Nanobody mutations against a Bacillus DUF4183 domain-containing protein

The most distinctive residue of this site is a phenylalanine on one of the target's strands, next to a tyrosine and near a short helix carrying proline and valine. The target is a DUF4183 domain-containing protein from Bacillus, possibly just one domain of it. All structures and binding outcomes here are predicted from modeled complexes, not measured.

Target sequence: MNYKNRYPDCSPKRPLAILLPSHKSVENIMYHAIAKQDQFIYTNSDGLSEYNSSSILSPVEVSYFNLFINGVIQPLNTYQVESGKLTLLSENPPLAHTPITLQFIKLF

Starting nanobody: ELQLVESGGGLVQAGGSLTVSCAASGRTISDFPSAWSRQAPGKERELVAGIQKGGLFVYADTVKGRFTISRDNAKNTLYLQMNSLKPEDTAMYYCAAKEENTYFRLDLFEYWGQGTQVTVSG

Numbering is sequential along each chain, with no antibody scheme. In the starting binder's CDR2, L56 rests against target Q80, V58 covers target P59, V60 and E82, and Y59 makes a backbone hydrogen bond to target S58. Framework A60 and D61 meet target E61, while CDR3 residues Y103, F104 and R105 lie across target V60, S63, Y64, F65 and L76. Every mutation is in the binder, and each variant is compared with the reference, meaning the best design so far.

1. Q52Y is predicted to be strongly affinity-reducing. Q52, in CDR2, only grazes target V81, so there is little direct contact to lose. The tyrosine variant has no reliable pose, although one possibility is that its surroundings cannot accommodate the ring. The start remains the reference.

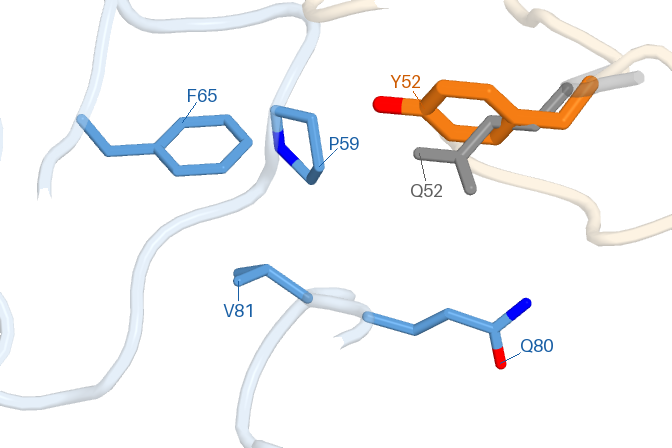
Overlay of Q52Y near target P59, F65, Q80 and V81, with the old side chain gray, the new one orange and target residues blue. The close-ups each come from a single predicted structure, whose polar contacts are dashed; the text follows the consensus of the predictions, so the two can differ.

2. The L56V variant's affinity is estimated to be lower than that of the reference. Leucine leans on target Q80, and valine's contacts are uncertain. Being shorter and branched nearer the backbone, valine may give up packing while offering nothing to the glutamine's amide. L56 stays.

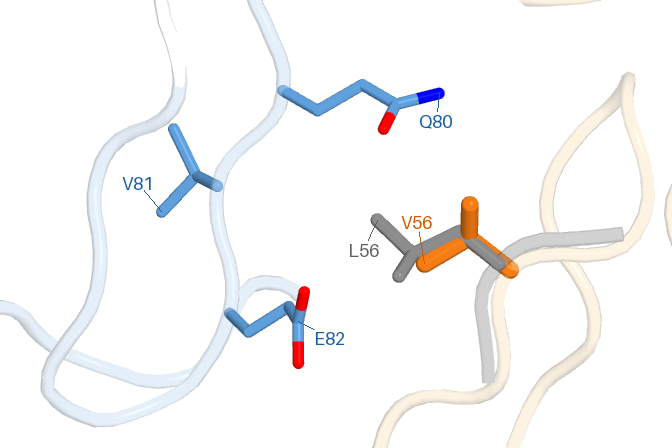
L56V beside target Q80, V81 and E82.

3. Predicted binding with V58Y worsens sharply. The compact valine fits against P59 and V60 of the target helix and E82 on a strand. No dependable complex emerges with tyrosine, which is plausibly too large for that space, and V58 is kept.

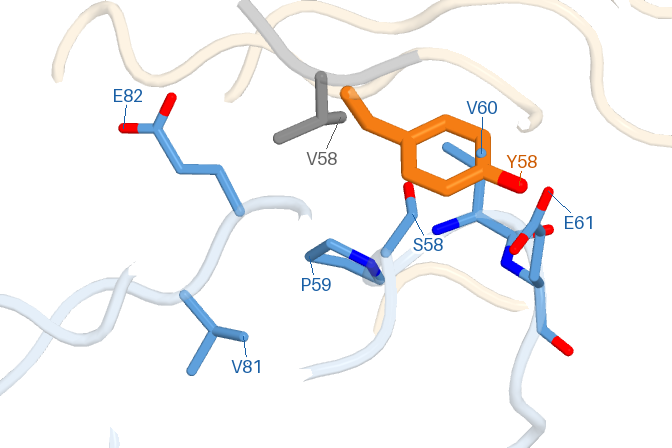
Overlay of V58Y among target S58, P59, V60, E61, V81 and E82.

4. Against the target, Y59R with Y103V makes for a worse predicted binder. Y59 has a backbone hydrogen bond to target S58, which arginine could in principle keep. Y103 nestles against target Y64, F65 and L76 and hydrogen bonds to the F65 backbone. Valine lacks both its reach and its hydroxyl, but the pose is uncertain and this pair cannot separate the two effects. Neither mutation is retained.

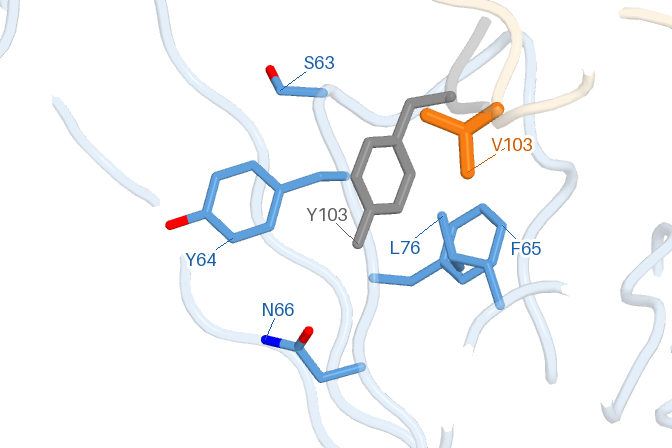
Overlay of Y103V with target S63, Y64, F65, N66 and L76.

5. L56S with V58Y is computed to be strongly affinity-reducing. The pair shrinks the side chain on target Q80 and enlarges the one on target P59, V60 and E82, leaving no trustworthy pose. V58Y alone already causes a large drop, so this says little about serine. The reference is unchanged.

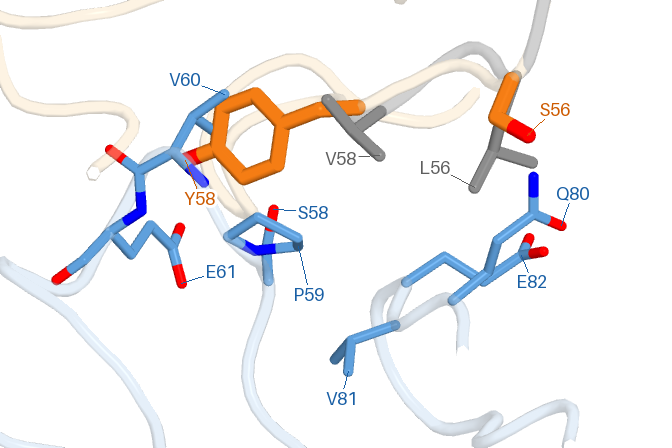
Overlay of L56S and V58Y with target S58, P59, V60, E61, Q80, V81 and E82.

6. The R105H variant's affinity is estimated to be far below that of the reference. R105, in CDR3, lies against target S63. Histidine is shorter, less flexible and mostly neutral, so it may not reproduce that contact, though its placement is unresolved. Arginine stays.

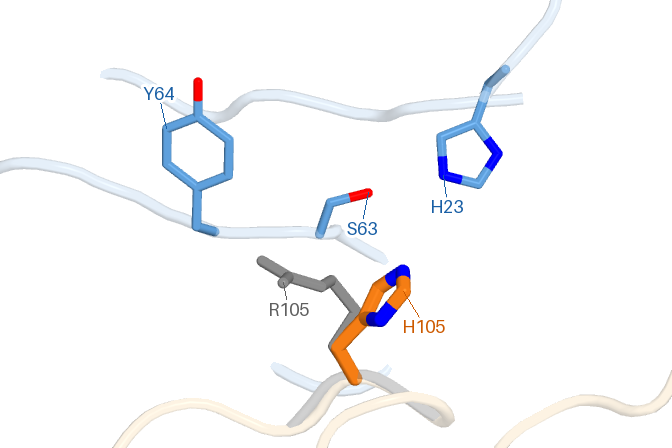
Overlay of R105H near target H23, S63 and Y64.

7. Modeled binding with Q52Y and F57A improves greatly, and this variant becomes the reference. Where Q52 grazed target V81, Y52 brushes target P59 and F65. Neither phenylalanine nor alanine at CDR2 position 57 holds a steady target contact, so direct contacts hardly explain the gain. The useful comparison is variant 1, which differs only in keeping F57 and fares far worse. Removing that ring may make room for Y52 or let CDR2 settle differently.

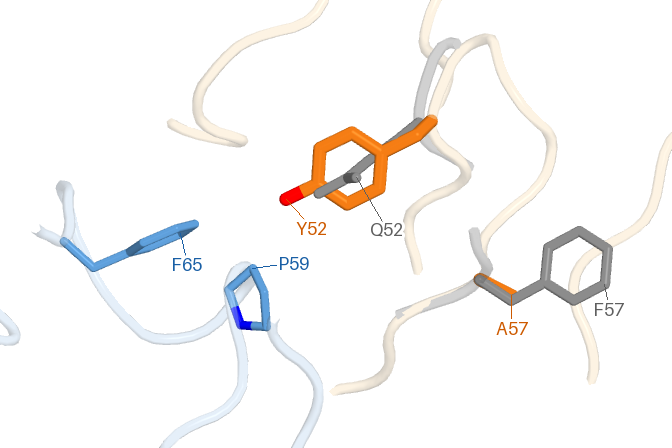
Overlay of Q52Y and F57A with target P59 and F65.

8. Against the target, G54N is expected to make a far worse binder. This CDR2 glycine has no lasting target contact, and the asparagine variant cannot be placed reliably. Glycine allows backbone angles and tight spacing that other residues tolerate less well, so the cost may lie in loop shape. G54 is kept.

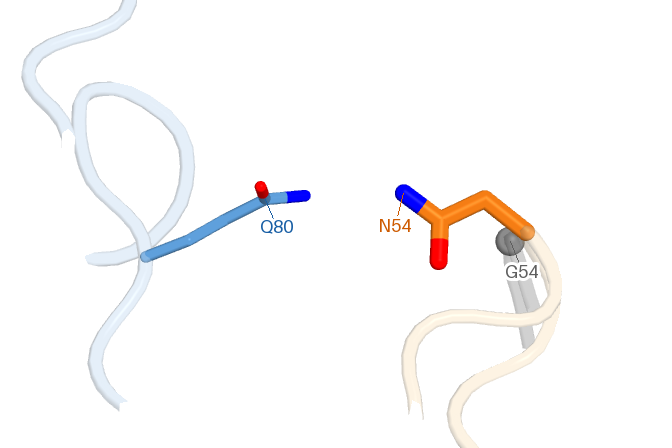
Overlay of G54N near target Q80.

9. R105Q is predicted to be strongly affinity-reducing. Glutamine is polar and flexible, but shorter than the arginine that meets target S63, and uncharged. With histidine also faring badly, reach or the guanidinium group probably matters, though there is no reliable pose to say which. The mutation is dropped.

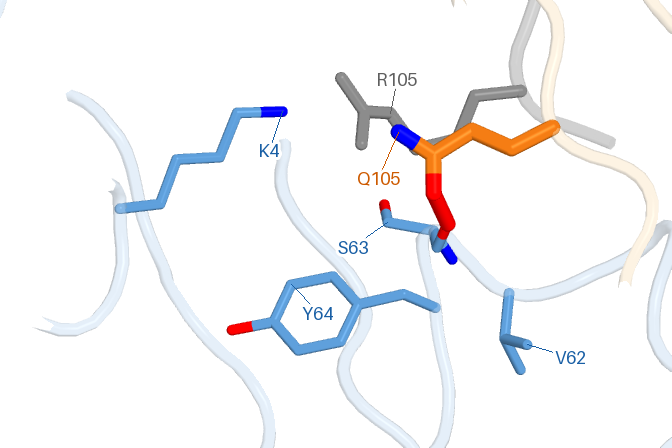
R105Q with target K4, V62, S63 and Y64.

10. The L56T variant's affinity is estimated to be higher than that of the reference, and it is carried forward. Leucine simply rests on target Q80, whereas threonine hydrogen bonds to it and contacts both Q80 and E82. Similarly shaped valine lost ground, albeit in an earlier background, which suggests that the hydroxyl suits this polar strand.

The neighbors adjust too. Binder Y52 now lies against target Q80 and hydrogen bonds to the V81 backbone, and binder V58 picks up packing with target V60. In the framework, A60 loses its contact with target E61, while D61 and K64 lose hydrogen bonds to target S83 and its backbone, respectively.

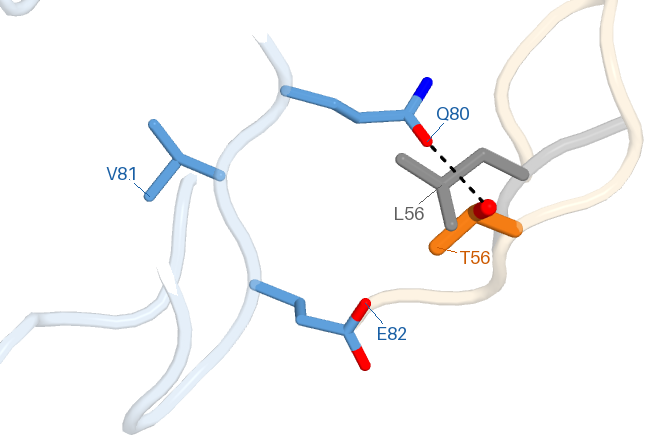
L56T beside target Q80, V81 and E82.

11. Predicted binding with G54N, now alongside T56, worsens sharply. Again the glycine has no steady contact to lose, and the variant's pose is uncertain. Seeing this in both backgrounds supports a structural role for G54, which stays.

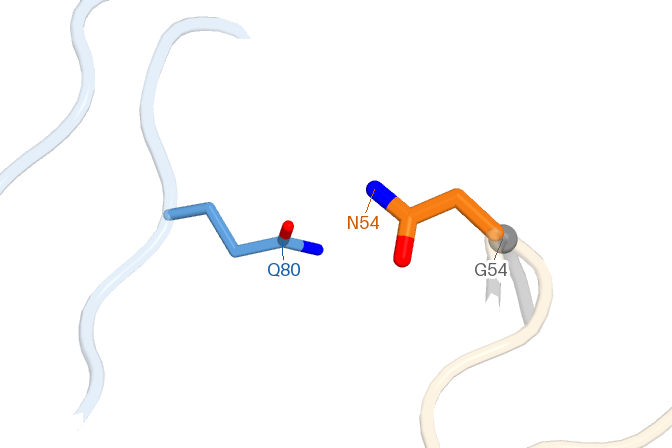
Overlay of G54N with target Q80.

12. Against the target, Y103V alone makes for a far worse predicted binder. This isolates a mutation from variant 4. Tyrosine's ring suits the aromatic and aliphatic patch of target Y64, F65 and L76, and the residue also hydrogen bonds to the F65 backbone. Valine's contacts are unresolved, but it is unlikely to fill both roles. Y103 is retained.

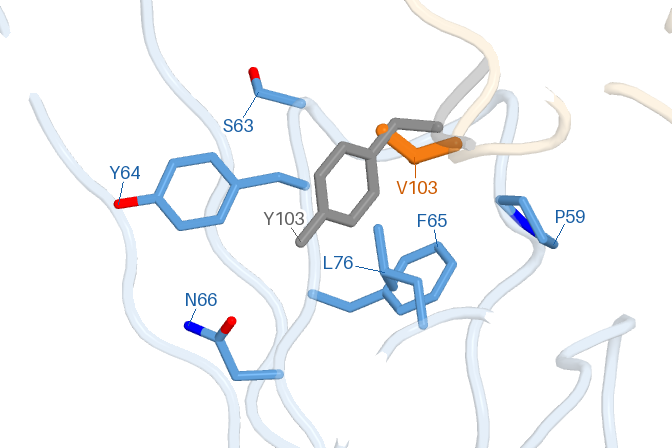
Overlay of Y103V among target P59, S63, Y64, F65, N66 and L76.

13. R105H, on the current reference, is computed to be strongly affinity-reducing. Here arginine both touches target S63 and hydrogen bonds to its backbone. Histidine again gives no dependable pose, consistent with a need for a long, charged donor. The reference stands.

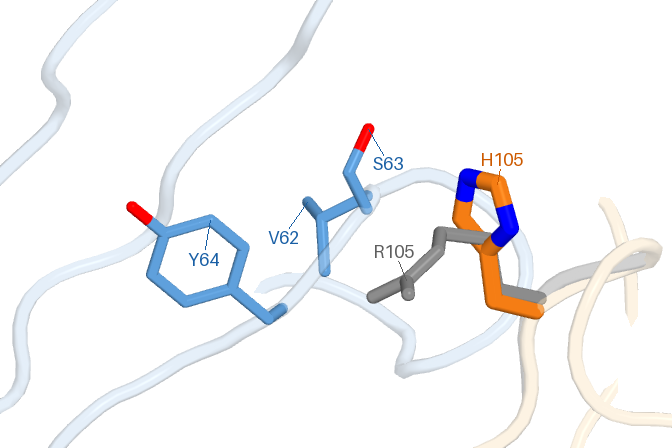
Overlay of R105H beside target V62, S63 and Y64.

14. The P33Q variant's affinity is estimated to exceed that of the reference, which it replaces. Neither residue at this CDR1 position touches the target consistently, and binder R105 actually loses its hydrogen bond to the target S63 backbone. The contacts do not explain the gain, although replacing proline might relax CDR1.

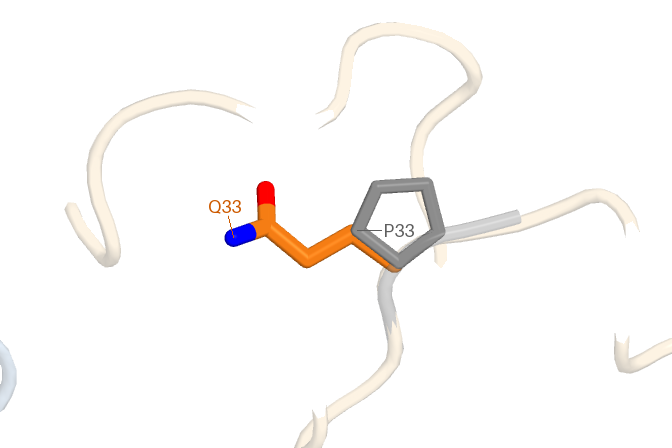
P33Q, with no target residue close enough to draw.

15. Modeled binding with the reversion Y52Q worsens greatly. Tyrosine's packing on target Q80 and its hydrogen bond to the V81 backbone disappear, and glutamine finds no steady replacement. Binder T56 also loses target E82. Framework A60 and D61 regain their contacts with target E61 and S83, and binder K64 shifts its hydrogen bond to the S83 backbone, but these evidently do not compensate. Y52 therefore matters even with A57 present, and it stays.

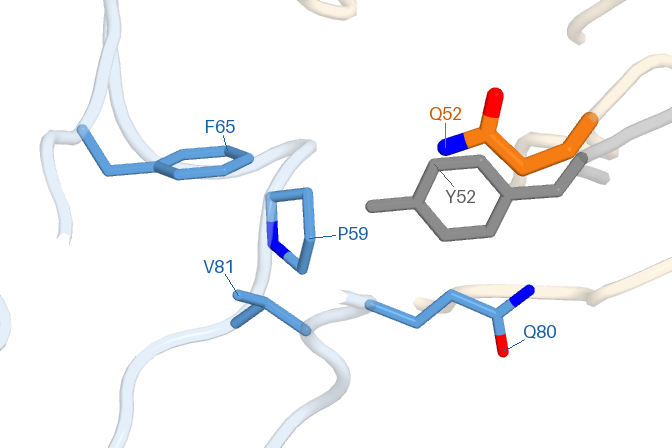
Y52Q with target P59, F65, Q80 and V81.

16. Against the target, A57V is expected to make a worse binder. Both residues only skim target E82, so the contacts offer no explanation. Taken with the phenylalanine result, this suggests that CDR2 prefers a small residue here when Y52 is present. A57 is kept.

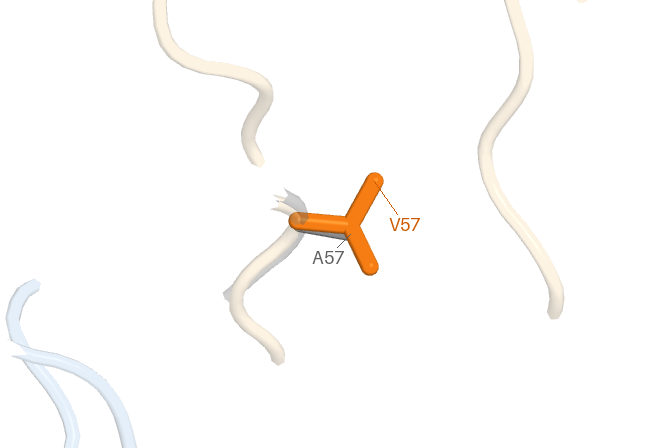
A57V, with no target residue near enough to show.

The best design overall is variant 14, which carries P33Q, Q52Y, L56T and F57A. It is predicted to bind far better than the start, and its interface is modeled with confidence.

Final sequence: ELQLVESGGGLVQAGGSLTVSCAASGRTISDFQSAWSRQAPGKERELVAGIYKGGTAVYADTVKGRFTISRDNAKNTLYLQMNSLKPEDTAMYYCAAKEENTYFRLDLFEYWGQGTQVTVSG

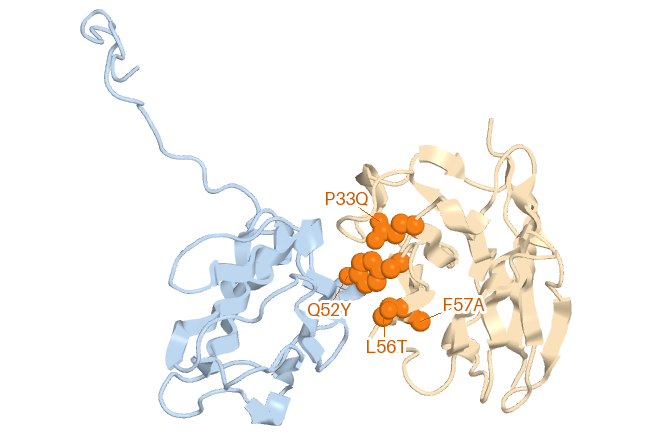
The whole final complex, with the target pale blue, the binder pale orange and side chains that differ from the start as orange spheres.

For this target, the predictions favor an interface carried by CDR2 and CDR3. In CDR3, they favor tyrosine at 103 against target Y64, F65 and L76, and arginine at 105 against target S63. Binder T102 and F104 add packing in the final model but are untested. In CDR2, they favor a compact valine at 58 on the target helix, a small hydroxyl-bearing threonine at 56 on target Q80 and E82, and tyrosine at 52 reaching the target V81 backbone, paired with alanine at 57. Away from direct contact, they prefer glycine at 54 and glutamine over proline at 33. They argue against a large ring at 58, shorter replacements at 103 or 105, valine at 56, and extra bulk at 57 alongside Y52.